Side-chain swaps in a minibinder against molybdopterin synthase

The binder covered a mixed surface on the catalytic subunit of molybdopterin synthase from Acidobacteriota: one face of a helix, the end of another, a strand bearing a tryptophan, and neighbouring loops with both aromatic and charged residues. All structures and outcomes here were computed by comparing predicted interfaces, and none was measured.

Target sequence: MIPSVAVVEGPLDAAALRDAVRDPRAGAVVVFEGCARDHHEGRTVSELAYEAYGPMAEAQLAQLREEALAQFGLWACLINHRVGVVPLMEAAVVVVTAASHRREAFEAAAWIMDRIKERVPIWKRERYPDAVDTWVEGEQRHV

Starting binder, 91 residues: GKLTKKEFKEFLRETLEEIDEVVEEIEDDEEIYEALKEIIDEVMDKLKKVDIKFKDELLEILEIVKNMPLEFVDQMYGDLKKIVNTALNIN

Predicted structure:
């Protein structure tokens, strides 16, 4: 059983999450993967990790999912976020939205990601090969 | 005295505006840093007076952010805004 919201330490399976959303009413399904990159502000990143207050983060994701379902008229919404060390090119977050039409599905996925960065207590930490550890709070502050 | 959740959330909304004003209106990083620490103290004081879920976790995070070194003032700003938004959306 794939949970509709989760904060997990292991790798995310976007294909499994996509497959869990099957609804004949959905004319559109959007899968968003937020992946670890090898660069931030022109510097090479050697390690990327996420820290979370697990129960509080899951409660916030659950509330966010309910808001998105109502606001965008979604048929389904799955939000899974990884914590711990995330290897480069692997997903740190996967959002799946299903709606009657593509506009709502795309808009909901984008809205969800903005709200995760804004209010879900999960933090990104980046390390650089030749620098003192730098704590990086969200992509918006350091991009 | 105790605060209702409604009163606490109104305070938090005003606090978000104050945080943005501090960063927009003050140029000196050290002045921003001290202003943000004062805001953190006020949030912690109000948080102790309200009955909400995850209060202890929020207080712990706020203490961590308050103790960040000055060179992390930009991160302190972002973390504080995120914590306030988290608290606004509890319950």
């Amino acid at each position: 059983m794939i949970p509709s919201v989760a904060v997990v330490e292991g790798p995310l399976d976007a294909a499994a999450l996509r497959d869990a959303v099957r609804d004949p009413r959905a004319g559109a399904v959007v899968v968003f993967e937020g992946c670890a990159r090898d660069h931030h502000e022109g510097r090479t990143v050697s390690e990327l990790a996420y820290e979370a207050y697990g129960p509080m983060a899951e409660a916030q994701l659950a509330q966010l999912r309910e808001e998105a379902l109502a606001q965008f008229g979604l048929w389904a919404c799955l939000i899974n976020h990884r914590v711990g060390v995330v290897p480069l090119m692997e997903a740190a977050v996967v959002v799946v939205t299903a709606a009657s039409h593509r506009r709502e599905a795309f808009e909901a996925a984008a809205w969800i990601m903005d709200r995760i960065k804004e209010r879900v207590p999960i933090w990104k930490r980046e390390r650089y090969p030749d620098a003192v550890d730098t704590w990086v709070e969200g992509e918006q502050r350091h991009v | 005295g105790k605060l209702t959740k409604k009163e606490f959330k109104e305070f938090l909304r005003e606090t978000l505006e104050e945080i943005d004003e501090v960063v927009e209106e003050i140029e000196d990083d050290e002045e921003i840093y001290e202003a943000l620490k004062e805001i953190i103290d006020e949030v912690m004081d109000k948080l102790k007076k309200v009955d909400i879920k995850f209060k202890d976790e929020l207080l712990e995070i706020l203490e961590i952010v308050k103790n960040m070194p000055l060179e992390f003032v930009d991160q302190m700003y972002g973390d504080l805004k995120k914590i306030v938004n988290t608290a606004l959306n509890i319950n």

The binder met this surface mainly through its third and fourth helices. Each variant was compared with its parent, the best design up to that point, and its swaps were carried forward only if it ranked higher.

The first variant combined L58I and K82Y. L58, on binder helix 3, lay against target M56, while K82, on helix 4, hydrogen-bonded to the backbone of target V120 and I122 and rested on V120 and W123. All told, the variant was predicted to bind far more weakly. It had no reliable placement on the target. Tyrosine probably could not reproduce the lysine's backbone bonds, though L58I may have contributed.

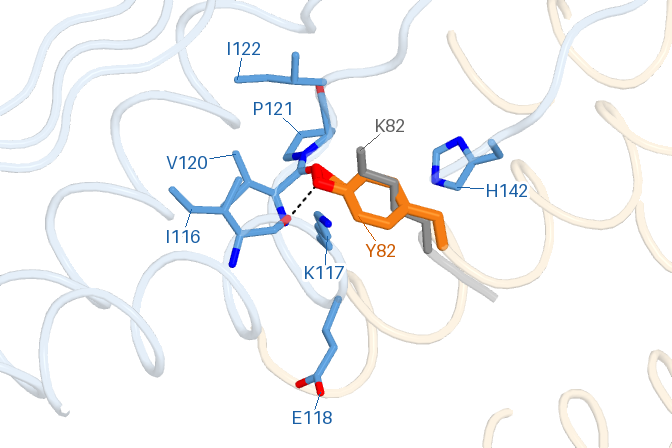
Binder swap K82Y near target V120, P121 and I122, with the old side chain gray, the new one orange and target residues blue. Only one of the repeated predictions is pictured each time, with dashes for its possible hydrogen bonds; some don't hold up in repeat predictions, and the text doesn't count them.

N85K and T86I changed neighbours on helix 4. N85 had touched target E118 and R119, and T86 had sat against target M56, Q60 and P121 while hydrogen-bonding to the R119 backbone. Modeling suggested that, upon these swaps, the binder lost affinity. Its position became uncertain. A lysine beside target R119 may have been repelled, or isoleucine may have crowded the threonine's site.

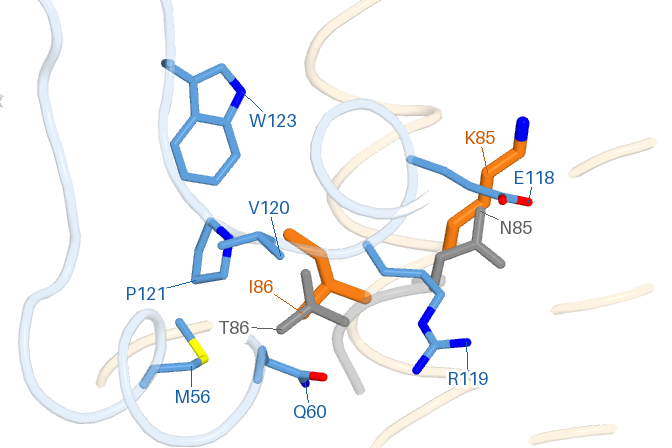
Binder swaps N85K and T86I with target M56, Q60, E118, R119 and P121.

L58V was paired with K82Y, shortening the leucine on target M56 and again replacing the lysine bonded to the target backbone. Together, these swaps in the binder greatly weakened predicted binding. No dependable complex emerged. The swap shared with the first variant pointed to K82Y, although both variants also altered L58.

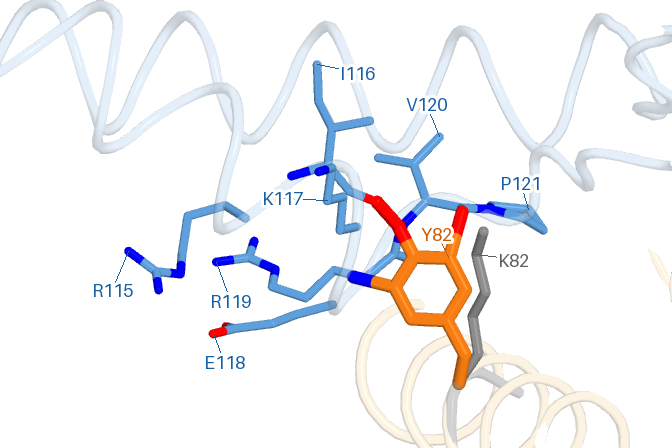
Binder swap K82Y beside target K117, E118, R119 and V120.

K82D alone reversed the charge of the side chain that reached target V120 and I122. Bearing this substitution, the binder was expected to bind much less strongly. It could not be placed with confidence. Backbone carbonyls accept hydrogen bonds from a lysine's ammonium group, and a short, negative aspartate would presumably offer neither the reach nor the donor.

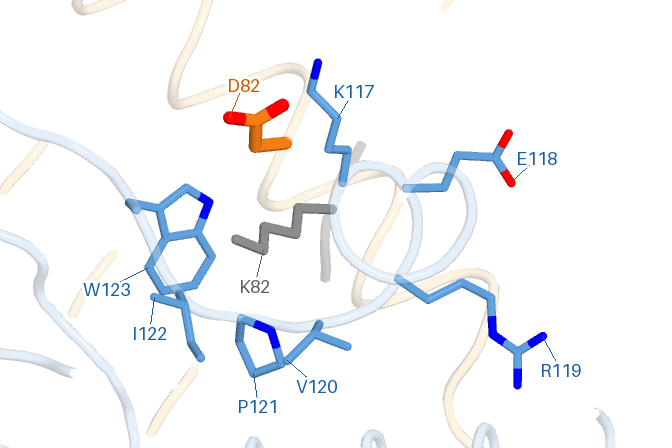
Binder swap K82D with target V120, I122 and W123.

F54V and Y77D replaced two aromatic residues. F54, in a binder loop, had covered target P55, M56 and A59, and Y77, on helix 4, had leaned on target R141. Following these swaps, predicted binding was sharply reduced. The arrangement of the chains was unresolved. Losing broad ring surfaces was a plausible cause, but the cost could not be assigned to either site.

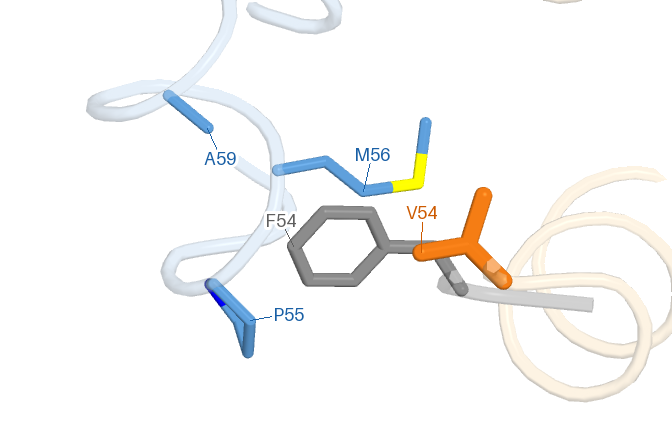
Binder swap F54V facing target P55, M56 and A59.

Q75D and T86V both fell on helix 4, where Q75 touched target W135 and T86 bonded to the backbone of target R119. In silico, the variant's affinity was on par with the parent's. D75 made no lasting contact, while V86 lay against target R119, V120 and P121 and hydrogen-bonded through its own backbone to Q60. Valine is close to threonine in shape, so fit may have mattered more here than the hydroxyl.

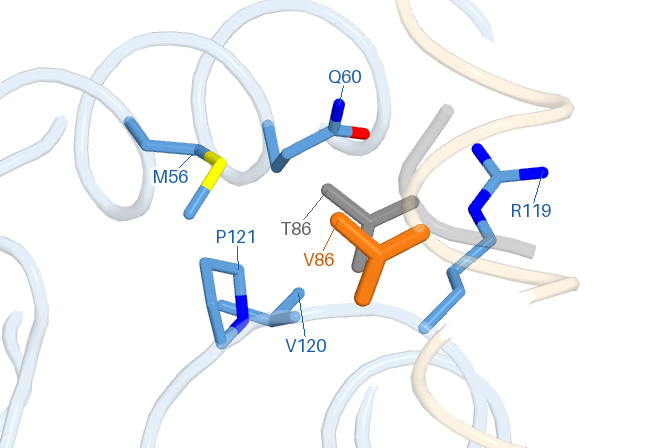
Binder swap T86V among target Q60, R119, V120 and P121.

D79L replaced a helix 4 aspartate that hydrogen-bonded to target W123. All told, the D79L variant was predicted to bind more strongly, and it became the parent. L79 nestled against target W123 and W135, and contacts appeared between binder E60 and target Y53 and between binder Y77 and target E139. The tryptophan rings probably suited a nonpolar neighbour better than a carboxylate, which is costly to take out of water.

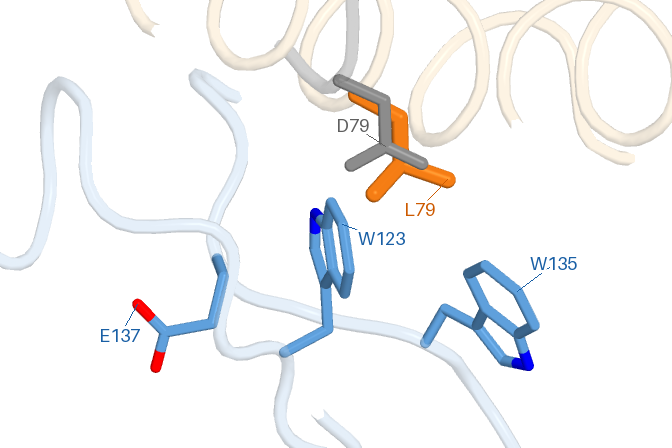
Binder swap D79L with target W123, W135 and E137.

I61Y came with F72K. I61, on helix 3, had rested on target Y53 and W123, while F72, in a binder loop, only grazed target D133. Modeling suggested that the binder roughly retained its affinity. Y61 touched W123 but not Y53, and K72 bonded to the D133 backbone. Binder K82 gained a salt bridge to target E137, but L79 traded target W123 for E137 and Y77 left target E139, so gains and losses may have cancelled.

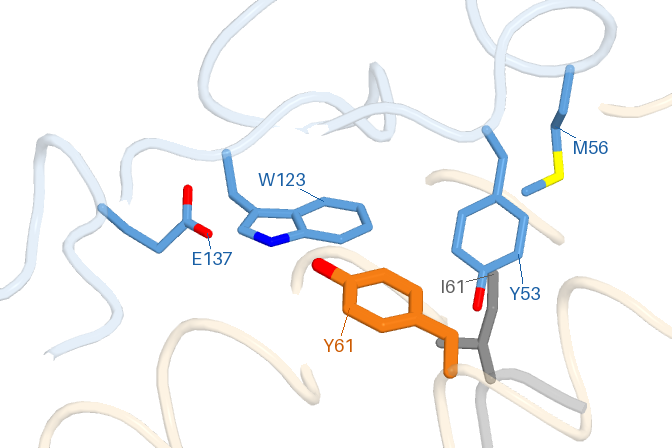
Binder swap I61Y near target Y53, M56 and W123.

Q75M and K81F made helix 4 more hydrophobic, replacing the glutamine on target W135 and a lysine salt-bridged to target E139. This pair of swaps weakened modelled binding. M75 lay against target T134 and W135, but F81 found no consistent partner. The lost charge pair may have outweighed anything the methionine added.

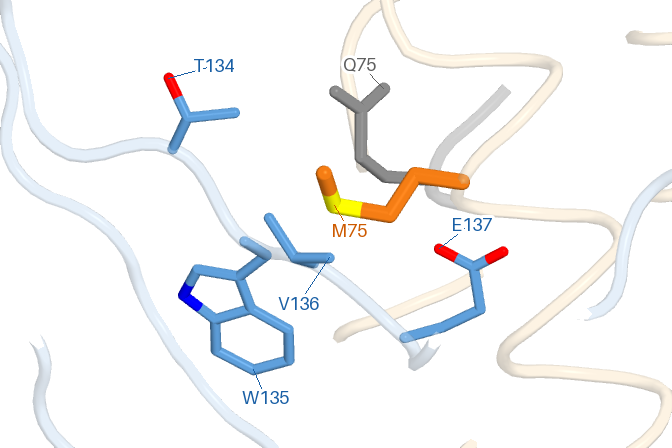
Binder swap Q75M beside target T134 and W135.

K81N and I90L changed the same lysine and a binder loop residue that brushed target M56 and Q60. Bearing both substitutions, the binder was predicted to bind less strongly. N81 held no steady contact, L90 touched Q60, and the backbone hydrogen bond to Q60 passed from binder N89 to T86. Both variants that replaced K81 ranked lower, suggesting that its bridge to target E139 was useful, though neither isolated it.

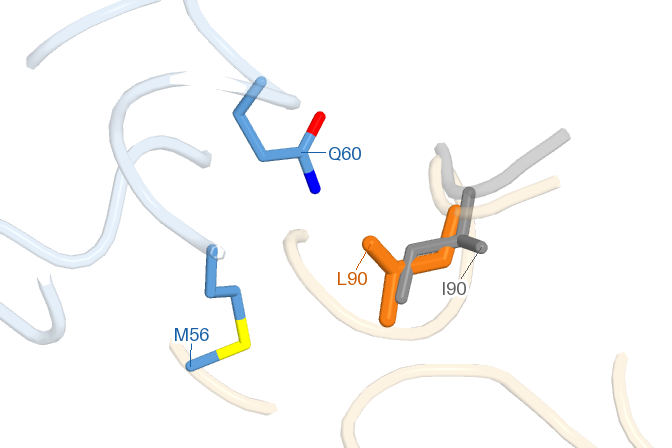
Binder swap I90L with target M56 and Q60.

I90R alone put a long, charged side chain where isoleucine had skimmed target M56 and Q60. Following I90R, computed binding was greatly reduced. The binder had no trustworthy placement, and the isoleucine's faint contacts did not explain so large an effect. Positive charge may have been unwelcome at this edge.

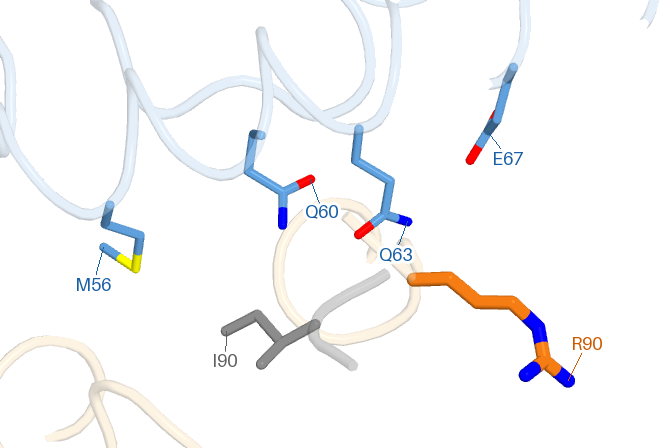
Binder swap I90R, laid onto the parent's pose, near target M56, Q60, Q63 and E67.

I61R and F72S replaced the isoleucine on target Y53 and W123 and the phenylalanine near target D133. In silico, the variant's affinity improved over the parent's, and both swaps were carried forward with D79L. R61 formed a salt bridge with target E51 while still lying against W123, and S72 had no persistent contact. Binder L79 gained target E137, whereas T86 left target M56 and N89 lost its backbone bond to target Q60. Arginine can lay its stem along a ring and still reach an acid, which made it the likelier contributor, but it was not tested alone.

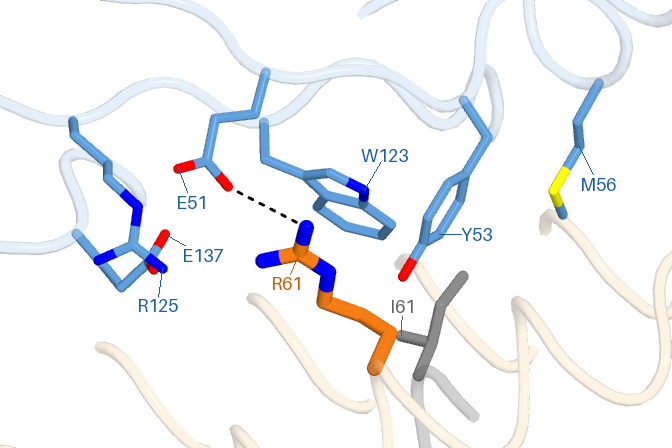
Binder swap I61R with target E51, Y53 and W123.

T86H introduced a ring where threonine touched target P121 and bonded to the R119 backbone. All told, the T86H variant was expected to bind far more weakly. No convincing bound arrangement was found. Since a variant with valine here had held level and one with isoleucine had slipped, the site probably had room only for a small side chain.

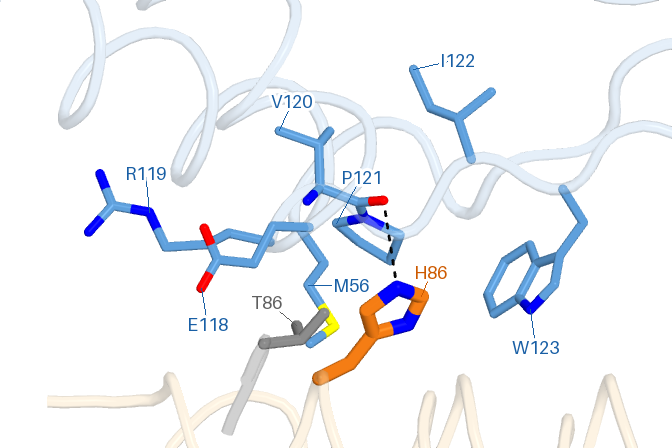
Binder swap T86H near target M56, R119 and P121.

I90Y changed the loop isoleucine that lightly met target M56 and Q60. Modeling suggested that, upon I90Y, the binder kept about the same affinity. Y90 lay against both residues and hydrogen-bonded to the M56 backbone, while binder F54 reached target Y53 and the T86 backbone bonded to target Q60. Bulk was apparently tolerated here, though the contacts did not explain the lack of a gain.

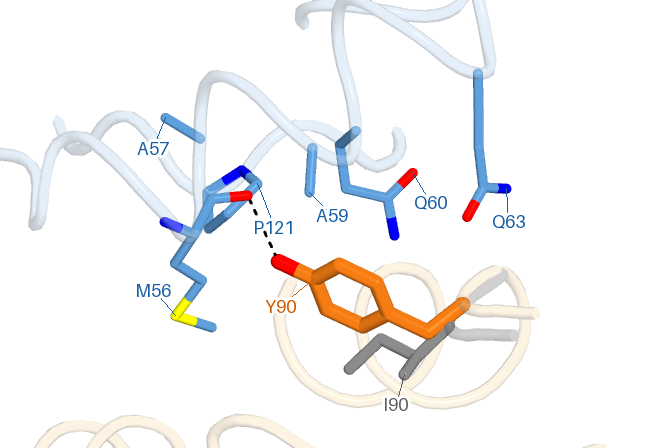
Binder swap I90Y beside target M56, A59, Q60 and Q63.

F54Y and I83V added a hydroxyl to the ring over target P55, M56 and A59 and trimmed a helix 4 residue on target W123. These swaps in the binder strengthened predicted binding, and the variant became the parent. Y54 now lay against target Y53 and M56, and V83 stayed on W123. Contact between the tyrosines may have helped, or valine may have fitted more easily beside the tryptophan; the effects were not separated.

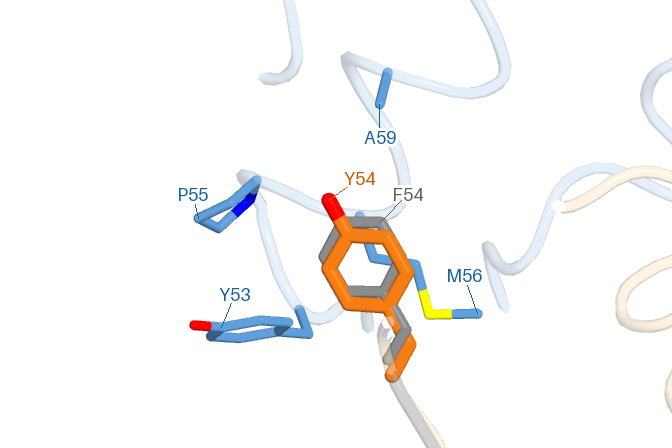
Binder swap F54Y with target Y53, P55, M56 and A59.

V23A and K82A shortened two side chains. V23, on helix 1, had touched target R141. In this parent, K82 lay against target K117 and W123, bonded to the V120 and I122 backbone, and paired with E137. Bearing both alanines, the binder was predicted to bind much less strongly. Its location was left in doubt. Removing the lysine's polar network was the likelier cause, though V23A may have added to it.

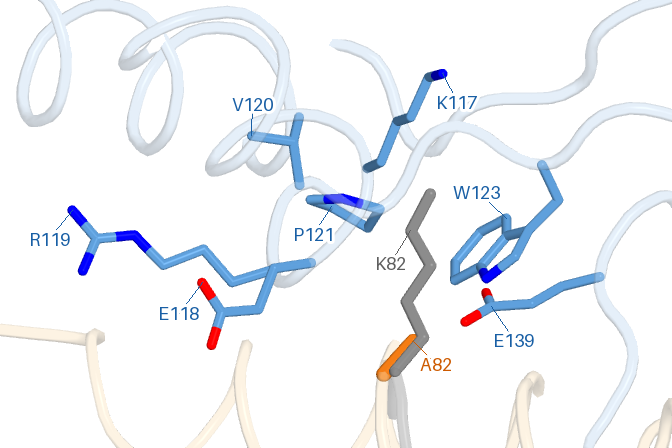
Binder swap K82A near target K117, V120 and W123.

K82M kept a long side chain but removed the charged tip that engaged target V120, I122 and E137. Following K82M, modelled binding was steeply reduced. M82 still touched target W123 and E137, but without the hydrogen bonds or salt bridge. Binder V83 lost W123, while T86 and N89 picked up contacts with target Q60. This single swap suggested that filling the space could not make up for the ammonium group.

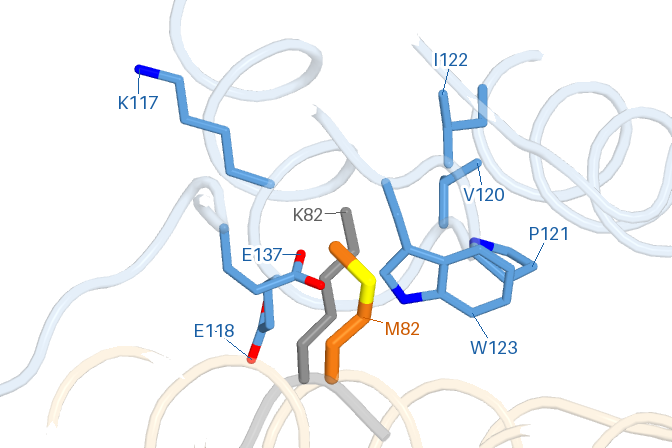
Binder swap K82M with target V120, I122, W123 and E137.

D29L and K82T replaced a helix 2 aspartate salt-bridged to target R141 and the lysine bonded to the target backbone and E137. In silico, the variant's affinity fell far below the parent's. L29 had no stable contact, T82 reached only target W123, and binder Y77 came away from R141. Threonine was probably too short to stand in for lysine, and the lost bridge to R141 may have compounded the damage.

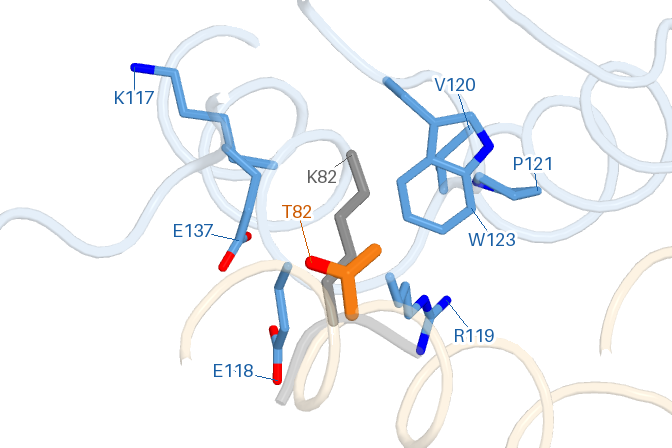
Binder swap K82T near target V120, W123 and E137.

Y77F removed the hydroxyl from a ring that lay along target E139, Q140 and R141. All told, the Y77F variant was predicted to bind about as well as the parent, which was retained. F77 touched only R141, suggesting that the hydroxyl and the other loop contacts added little.

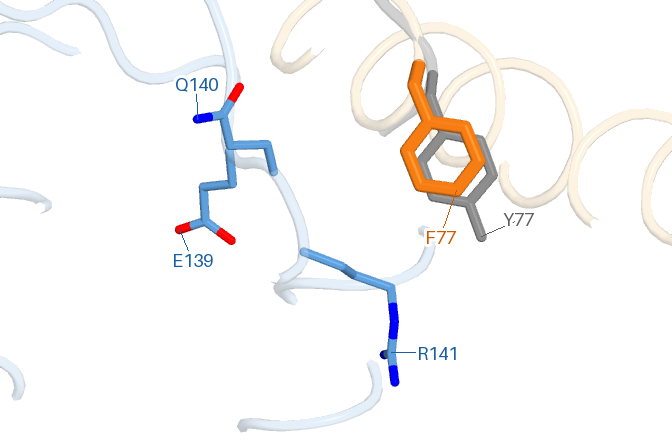
Binder swap Y77F with target E139, Q140 and R141.

The best design in the series carried F54Y, I61R, F72S, D79L and I83V. It ranked far above the start, with a confidently predicted interface.

Final binder: GKLTKKEFKEFLRETLEEIDEVVEEIEDDEEIYEALKEIIDEVMDKLKKVDIKYKDELLERLEIVKNMPLESVDQMYGLLKKVVNTALNIN

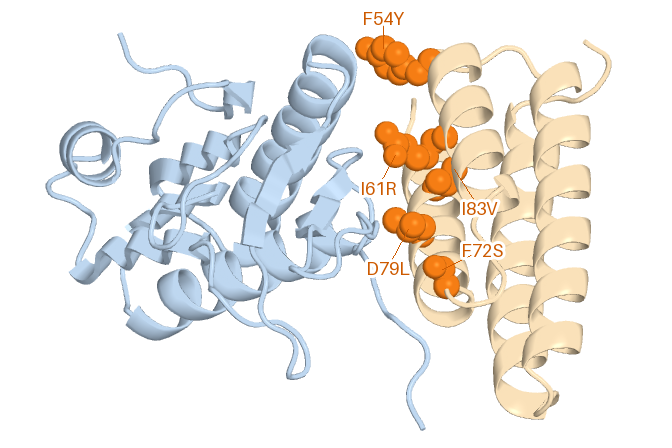
The whole final complex, with the target pale blue, the binder pale orange and side chains that differ from the start as orange spheres.

The predictions most clearly favored lysine at binder position 82, where it reached the backbone of target V120 and I122 and the charge of E137. Nearby, they favored nonpolar leucine over aspartate at 79, against target W123 and W135, and a small residue such as threonine or valine at 86. Evidence from paired swaps supported arginine at 61 for target E51, lysine at 81 for target E139, and tyrosine at 54 over target Y53 and M56 together with valine at 83. Either tyrosine or phenylalanine served at 77 against target R141, which binder D29 and D74 also engaged through salt bridges.

The predictions disfavored every tested replacement of binder K82, as well as histidine at 86, arginine at 90, and the joint loss of the rings at 54 and 77. Added contacts at binder positions 72, 75 and 90 came with no predicted gain. The favored binder laid nonpolar surface against the target's aromatic residues and kept its charged groups within reach of complementary partners.